Target, a rhodanese homology domain from Clostridium: MNSLTSDEMTIKADDLDKLIDKINLIDIREDYEYDEGHVKGAKNIPMNDLIQEPEEYLDINEKYYIICHSGRRSDFTCRILRDAGYNVVDVLYGTEGYPGDLEIE

Starting antibody Fv, numbered sequentially along each chain: VH: EVQLVESGGGLVQPGGSLRLSCAASGYTYKFSYMNWVRQAPGKGLEWVGRIVTGNGKTQYSGKFKGRFTISADTSKNTAYLQMNSLRAEDTAVYYCARRDPDGDYGEDVWGQGTLVTVSS VL: DIQMTQSPSSLSASVGDRVTITCRSSQSKNPLLLLFYLEWYQQKPGKAPKLLIYKASTLESGVPSRFSGSGSGTDFTLTISSLQPEDFATYYCFQGYSPPLTFGQGTKVEIK

In silico complex, binder last:
Amino acid sequence: MNSLTSDEMTIKADDLDKLIDKINLIDIREDYEYDEGHVKGAKNIPMNDLIQEPEEYLDINEKYYIICHSGRRSDFTCRILRDAGYNVVDVLYGTEGYPGDLEIE
Amino acid sequence: EVQLVESGGGLVQPGGSLRLSCAASGYTYKFSYMNWVRQAPGKGLEWVGRIVTGNGKTQYSGKFKGRFTISADTSKNTAYLQMNSLRAEDTAVYYCARRDPDGDYGEDVWGQGTLVTVSS
Amino acid sequence: DIQMTQSPSSLSASVGDRVTITCRSSQSKNPLLLLFYLEWYQQKPGKAPKLLIYKASTLESGVPSRFSGSGSGTDFTLTISSLQPEDFATYYCFQGYSPPLTFGQGTKVEIK
């Protein structure tokens, strides 16, 4: 299960637009970061909440894409979630690296 | 290049007030934390509190809550530490430091510090 | 409140020696979050602190590879694999997880 390289478990932020309507995208930044702008369709679940109780937010049978500001939080979070058996993809370079418009809702 | 410059330190009597400023130059960070950290002469580092510069949310060490207030004016790239009811044990060098919660924006940046002396 | 306790308070070592500094947290309620927010700082006399390590083991940009960090749970370690003259400083661990954010009391490293 864990023999895959990190490159196989990642996607660049600038490749997200091709998939945006077809994926479960989780923005793990704090609520104030999310409120200032986020990728369309992203659900906000701050890293601390997600790491403490992943079963409250994630279905082990689903695939999730994890995004933060530039990739540091998402790298850490994905490692923990994979160790717990979740199917997650780390979005490299975060919302900072996302080329599209961000939503402000 | 990012720089932080503290100002407003000086000699003050016990019970007095003083406002420190931390002026940032070289960039504007939308979601950075601005921390205040102090160091009494010959002692270690002590966190005072922080503000999220984008929305004004603050957190404090309970030791200082009620006496110290942190604020920011993002249009001036400046954070403030208002210190009231000062005591001799508040004598310290006060640093401001920019630190994102997860370090996503690169370098940790500290000012040079400003000395506050509380003495009769 | 989380207290961070460093050991030793001071040490003397020769250039080239391996130096180990430990840091213990008073709590392990959320050890993964503590690990994520666990940092090491270096401070030289008259200067502001400098971040060396974040997430317990990740070197900050520009920090020499002789510095390393490790640990889990409540116990963390900073190691300098081959002490250099410029490493004379006081080292602090820091937890950025749970307010009030707290530093260890510091470890002064002196070069013989």

All structures and effects on binding described here come from computation, and none has been measured.

## Round 1: CDR-H3

The changes are heavy Asp102Glu + Gly103Tyr + Tyr105Gly. In the starting design, the first reference, Asp102 forms a salt bridge with target Arg73, the Gly103 backbone hydrogen-bonds to target Arg72, and Tyr105 hydrogen-bonds to target His69.

Predicted binding is greatly reduced, and no reliable pose emerges. Moving the loop's glycine while lengthening an acid may distort its shape, though the changes cannot be judged separately.

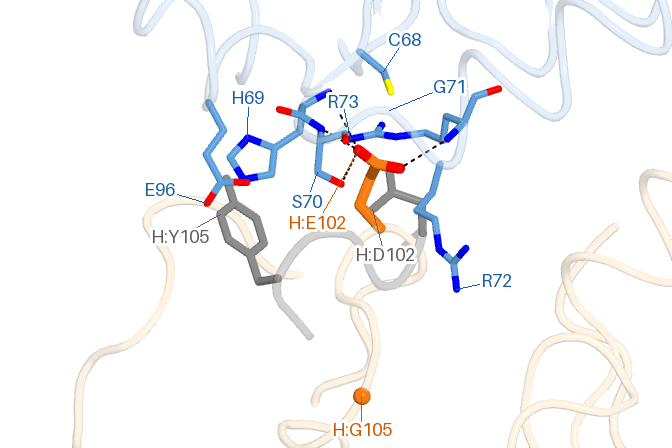
Heavy Asp102Glu + Tyr105Gly near target His69, Ser70, Arg72 and Arg73, with old side chains gray, new ones orange and target residues blue. The close-ups each come from a single predicted structure, whose polar contacts are dashed; only those that persist from model to model count as bonds in the text.

## Round 2: CDR-L1

In light Leu32Ile + Phe36Tyr, the outgoing leucine lies against target Ile51 and Ile80, and the phenylalanine against target Met47, Arg73 and Phe76.

The pair is predicted to improve binding and becomes the reference. Ile32 keeps both isoleucine contacts and adds target Phe76, while Tyr36 holds Met47 and Phe76 but leaves Arg73. A closer fit to this hydrophobic helical surface is plausible, with the credit shared.

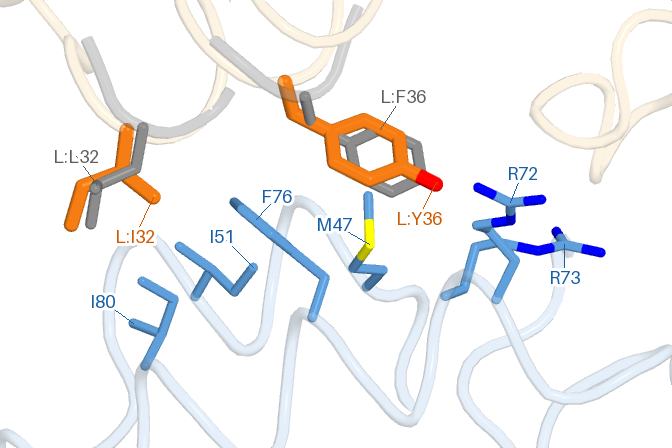
Light Leu32Ile + Phe36Tyr beside target Met47, Ile51, Phe76 and Ile80.

## Round 3: CDR-H3 and CDR-L1

Heavy Pro101Ser + Asp104Glu come with light Tyr37Leu. In the reference, Pro101 grazes target Glu33 and Arg73, Asp104 grazes target Arg72, and Tyr37 rests on target Met47 and hydrogen-bonds to target Asn48.

The set is expected to hurt badly, and the binder shifts position. Ser101 has no lasting contact, Glu104 lands on target Phe76, and Leu37 only brushes target Ile51 and Phe76. New heavy-chain contacts with target Glu30 accompany lost packing on target Tyr32, Glu36 and Ile51. Leucine cannot replace the tyrosine's hydrogen bond, which may contribute.

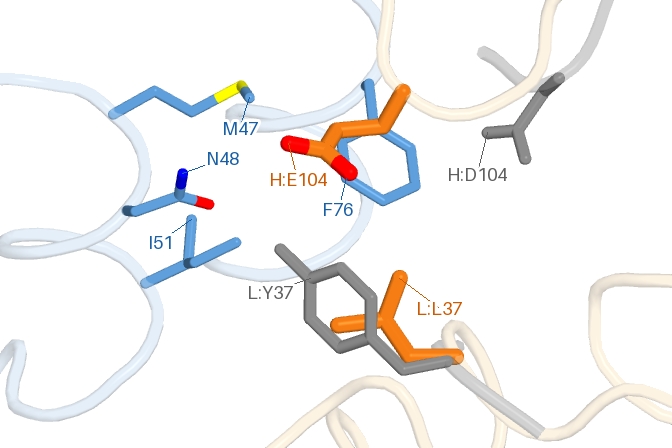
Heavy Asp104Glu + light Tyr37Leu near target Met47, Asn48, Ile51 and Phe76, with the old binder laid onto the new pose.

## Round 4: CDR-H1 and CDR-L1

Heavy Phe31Ile + light Ile32Phe removes a ring from target Tyr32, Glu33 and Glu36, and puts one where isoleucine meets target Ile51, Phe76 and Ile80.

By the model, this variant is far less likely to bind, and its placement is uncertain. Both sites stay hydrophobic, so shape probably matters at one or both.

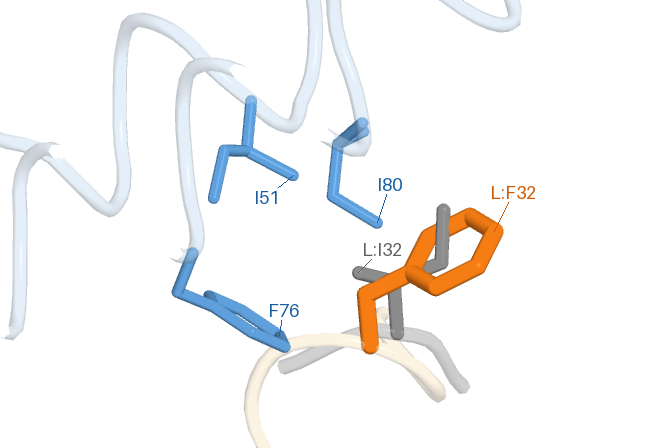
Light Ile32Phe beside target Ile51, Phe76 and Ile80.

## Round 5: CDR-H3 and CDR-L2

This round combines heavy Asp102Trp + Tyr105Asp with light Lys55Asp. Asp102 hydrogen-bonds to target Ser70 and pairs with target Arg73. Tyr105 leans on target Arg72, which Lys55 only skims.

The combination is predicted to impair binding severely and yields no dependable pose. Tryptophan is bulky and cannot form the salt bridge, and acids added elsewhere do not appear to compensate.

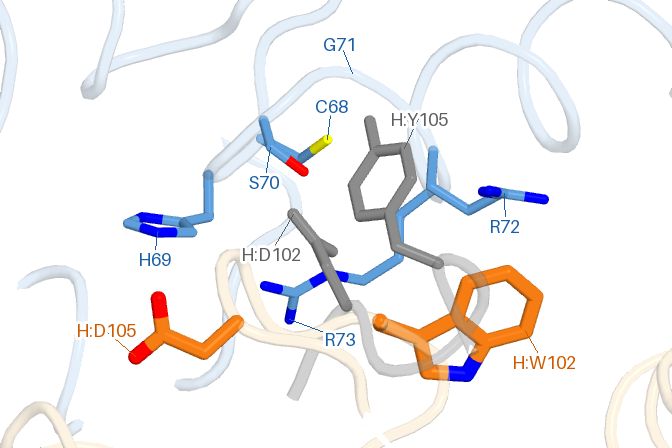
Heavy Asp102Trp + Tyr105Asp near target Ser70, Arg72 and Arg73, with the variant laid onto the earlier design's pose.

## Round 6: Heavy 102 and light 36

Heavy Asp102Leu + light Tyr36Met replaces the same aspartate at target Ser70 and Arg73, along with the ring on target Met47 and Phe76.

Predicted binding falls sharply, and the model cannot place the binder with confidence. Leucine is near aspartate in size but has no charge or hydrogen-bonding side chain. Trading a flat ring for flexible methionine may also cost packing.

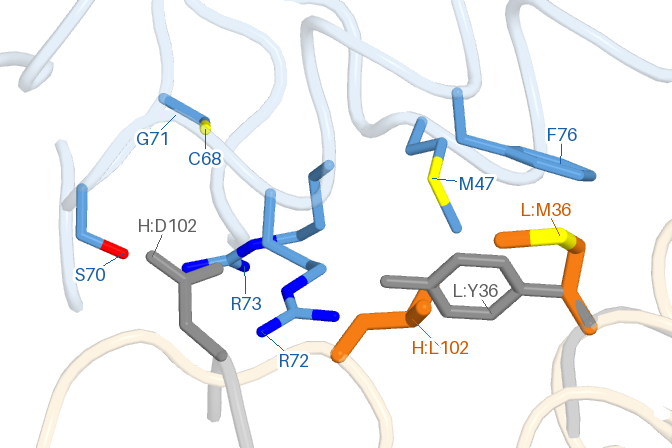
Heavy Asp102Leu + light Tyr36Met near target Met47, Ser70, Arg73 and Phe76, with the variant laid onto the earlier design's pose.

## Round 7: CDR-H1

Heavy Ser32Ala alters a residue with no persistent target contact.

The change is predicted to be helpful and is carried forward into the reference. Ala32 also stays off the target, but heavy Tyr105 gains a hydrogen bond to target His69, while light Tyr37 leaves target Met47. The benefit is presumably indirect, perhaps through how the loops settle.

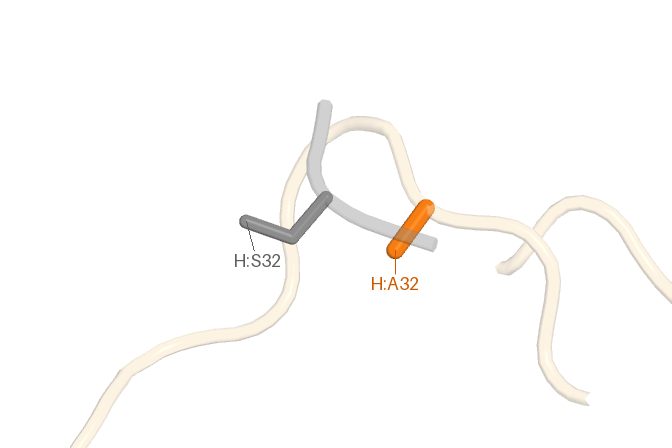
Heavy Ser32Ala, with no target residue close enough to draw.

## Round 8: Heavy 104, light 33 and 37

Heavy Asp104Gln is joined by light Leu33Trp + Tyr37Asp. Asp104 now touches target His69, hydrogen-bonds to Ser70 and forms a salt bridge with Arg73. Leu33 covers target Asn48 and Ile51, and Tyr37 hydrogen-bonds to that Asn48.

These changes are expected to hurt greatly, and no trustworthy pose results. Glutamine lacks the charge, tryptophan may crowd the helix, and aspartate may fall short of Asn48. Any could be responsible.

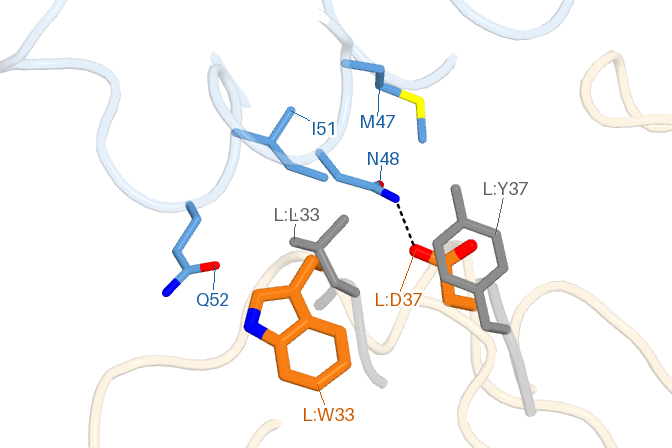
Light Leu33Trp + Tyr37Asp beside target Met47, Asn48, Ile51 and Gln52.

## Round 9: Heavy 104, light 30 and 33

Here heavy Asp104Ala accompanies light Asn30Asp + Leu33Ile. Asp104 and Leu33 start with the same partners as before, and Asn30 lightly touches target Ile51 and Gln52.

The variant is much less likely to bind, by the model, which settles on no clear pose. Alanine removes the carboxylate serving target Ser70 and Arg73, a likely cost, although the light-chain changes may add to it.

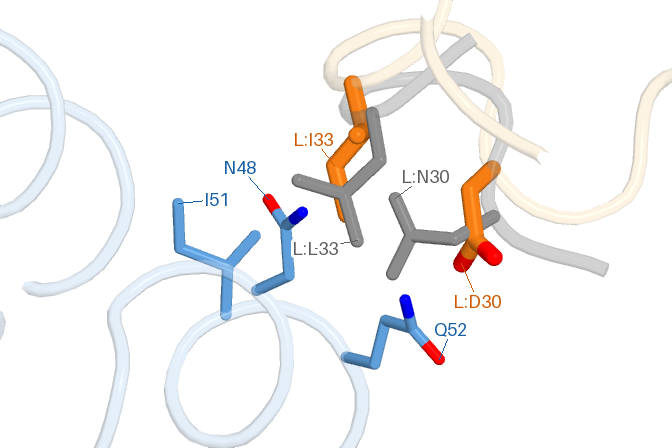
Light Asn30Asp + Leu33Ile beside target Asn48, Ile51 and Gln52.

## Round 10: Heavy 104 and 105, light 36

The changes are heavy Asp104Thr + Tyr105Leu and light Tyr36Met. Asp104 engages target His69, Ser70 and Arg73, Tyr105 hydrogen-bonds to target Glu33 and His69, and Tyr36 sits on target Met47 and Phe76.

Together they are predicted to be very harmful, leaving the pose unresolved. Threonine offers a hydroxyl but no charge, and both aromatic rings are gone, so polar bonds and packing probably suffer together.

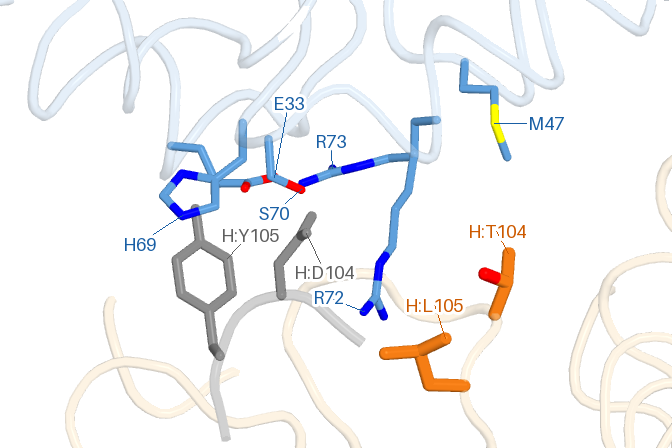
Heavy Asp104Thr + Tyr105Leu near target Glu33, His69, Ser70 and Arg73, with the variant laid onto the earlier design's pose.

## Round 11: Heavy 33, light 30 and 33

Heavy Tyr33Leu is combined with light Asn30Ser + Leu33Val. Tyr33 makes glancing contact with target Tyr32, as Asn30 does with target Ile51 and Gln52. Leu33 lies on target Asn48 and Ile51.

Predicted binding is heavily reduced, with no convincing pose. Every side chain shrinks, and valine in particular may not reach the helix that leucine covers.

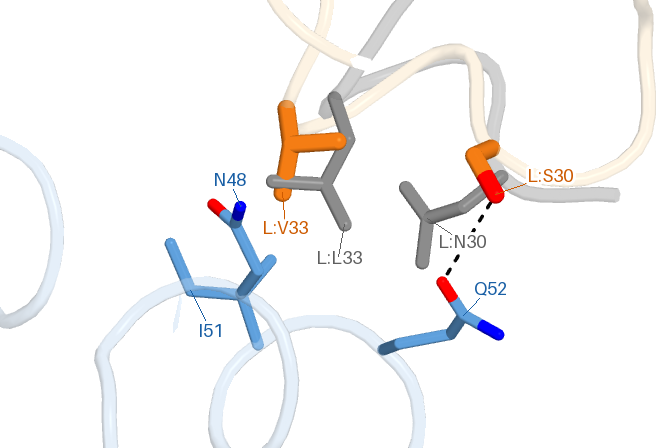
Light Asn30Ser + Leu33Val beside target Asn48, Ile51 and Gln52.

## Round 12: CDR-H2, CDR-L1 and CDR-L2

This round makes heavy Lys57Asp and light Pro31Glu + Glu60Gln. Lys57 forms a salt bridge with target Asp31, while neither light residue has a regular target contact.

The trio is predicted to improve binding and becomes the reference. None of the new residues holds a contact, and the salt bridge is gone. Elsewhere, heavy Tyr29 gains target Glu33 and His69, and the heavy Pro101 backbone hydrogen-bonds to target Arg73. Heavy Asp102, Gly103 and Asp104 give up some contacts with target Arg73, Arg72 and His69, respectively. Loop rearrangement may underlie the gain, but the contacts do not reveal which change matters.

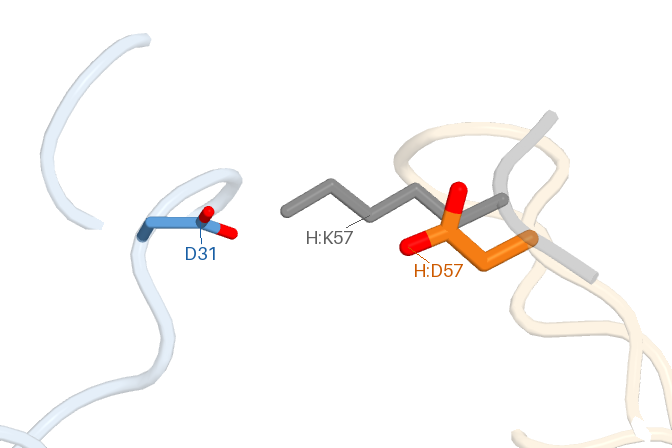
Heavy Lys57Asp near target Asp31.

## Round 13: Heavy 29 and 103, light 36

Heavy Tyr29Leu + Gly103Pro come with the reversion light Tyr36Phe. Tyr29 hydrogen-bonds to target Glu33 and touches His69, Gly103 brushes target Arg72, and Tyr36 rests on target Met47 and Phe76.

The set is expected to hurt substantially. Leu29 loses hold of the target. Pro103 meets Arg72, but heavy Pro101 loses its bond to target Arg73 and heavy Asp102 leaves His69. Phe36 keeps the tyrosine's partners, so the heavy-chain changes are the likelier cause, through a lost ring and a stiffened loop.

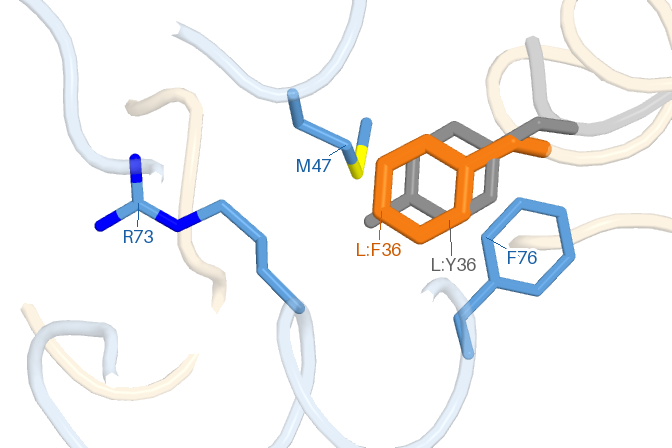
Light Tyr36Phe beside target Met47, Arg73 and Phe76.

## Round 14: Heavy 33

Heavy Tyr33Leu is now made alone, where tyrosine skims target Glu30 and Tyr32.

It is predicted to impair binding. Leu33 only grazes Tyr32, and heavy Pro101 loses its hydrogen bond to target Arg73, though heavy Asp102 gains packing there. The tyrosine may support CDR-H3, mattering more than its faint contacts suggest.

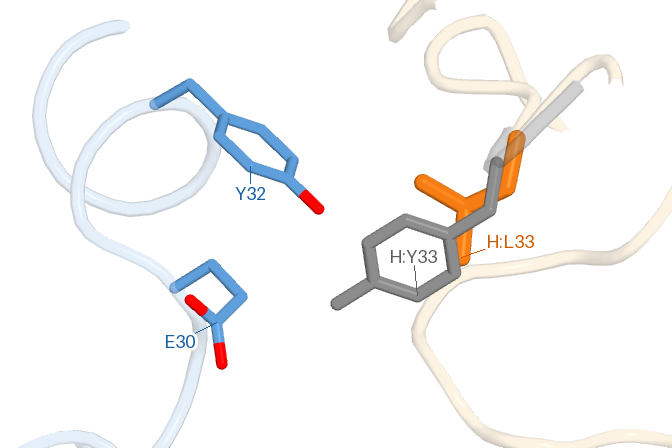
Heavy Tyr33Leu near target Glu30 and Tyr32.

## Round 15: Heavy 33 and 105, light 33

Heavy Tyr33Val + Tyr105His are paired with light Leu33Gln. Tyr33 skims target Glu30 and Tyr32, Tyr105 now has no stable contact, and Leu33 spans target Asn48, Ile51 and Gln52.

Predicted binding drops steeply, and no credible pose is found. Valine again removes the ring at heavy 33, and polar glutamine probably suits target Ile51 less well than leucine.

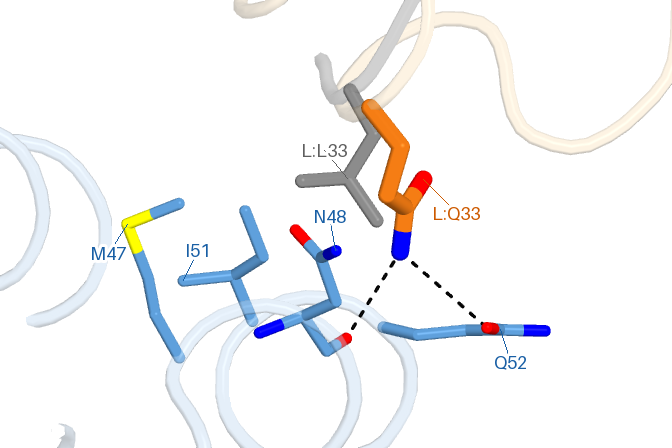
Light Leu33Gln beside target Met47, Asn48, Ile51 and Gln52.

## What the predictions favor

The best design is the round 12 reference, with a confidently modelled interface and far better predicted binding than the start. It carries heavy Ser32Ala + Lys57Asp and light Pro31Glu + Leu32Ile + Phe36Tyr + Glu60Gln.

Its sequence: VH: EVQLVESGGGLVQPGGSLRLSCAASGYTYKFAYMNWVRQAPGKGLEWVGRIVTGNGDTQYSGKFKGRFTISADTSKNTAYLQMNSLRAEDTAVYYCARRDPDGDYGEDVWGQGTLVTVSS VL: DIQMTQSPSSLSASVGDRVTITCRSSQSKNEILLLYYLEWYQQKPGKAPKLLIYKASTLQSGVPSRFSGSGSGTDFTLTISSLQPEDFATYYCFQGYSPPLTFGQGTKVEIK

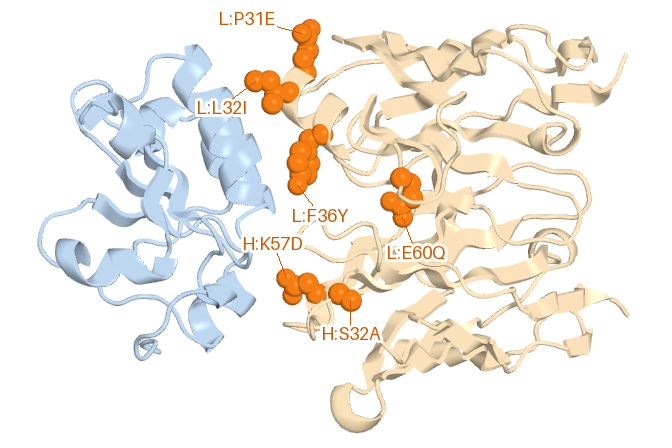
The whole final complex, with the target pale blue, the binder pale orange and side chains that differ from the start as orange spheres.

At target His69, Ser70, Arg72 and Arg73, the predictions favor short acids. Heavy Asp102 hydrogen-bonds to Ser70 and pairs with Arg73, while heavy Asp104 pairs with Arg72. Their partners shift between designs, but every variant replacing either fares much worse, always alongside other changes.

The hydrophobic patch of target Met47, Ile51, Phe76 and Ile80 suits aliphatic light Ile32 and Leu33 and aromatic light Tyr36. At its polar edge, light Tyr37 and Tyr97 hydrogen-bond to target Asn48 and Gln52, respectively. Around target Tyr32, Glu33 and Glu36, the model favors the rings of heavy Tyr29 and Phe31, with heavy Lys30 countering Glu36 and heavy Tyr33 retained nearby.

On these predictions, avoid neutralizing or lengthening the CDR-H3 aspartates, replacing heavy Gly103, trading interface rings for aliphatic side chains, or adding bulk or polarity against target Ile51. Most of those warnings rest on combined changes. Predicted gains come instead from conservative changes on the hydrophobic patch and from positions with little direct contact.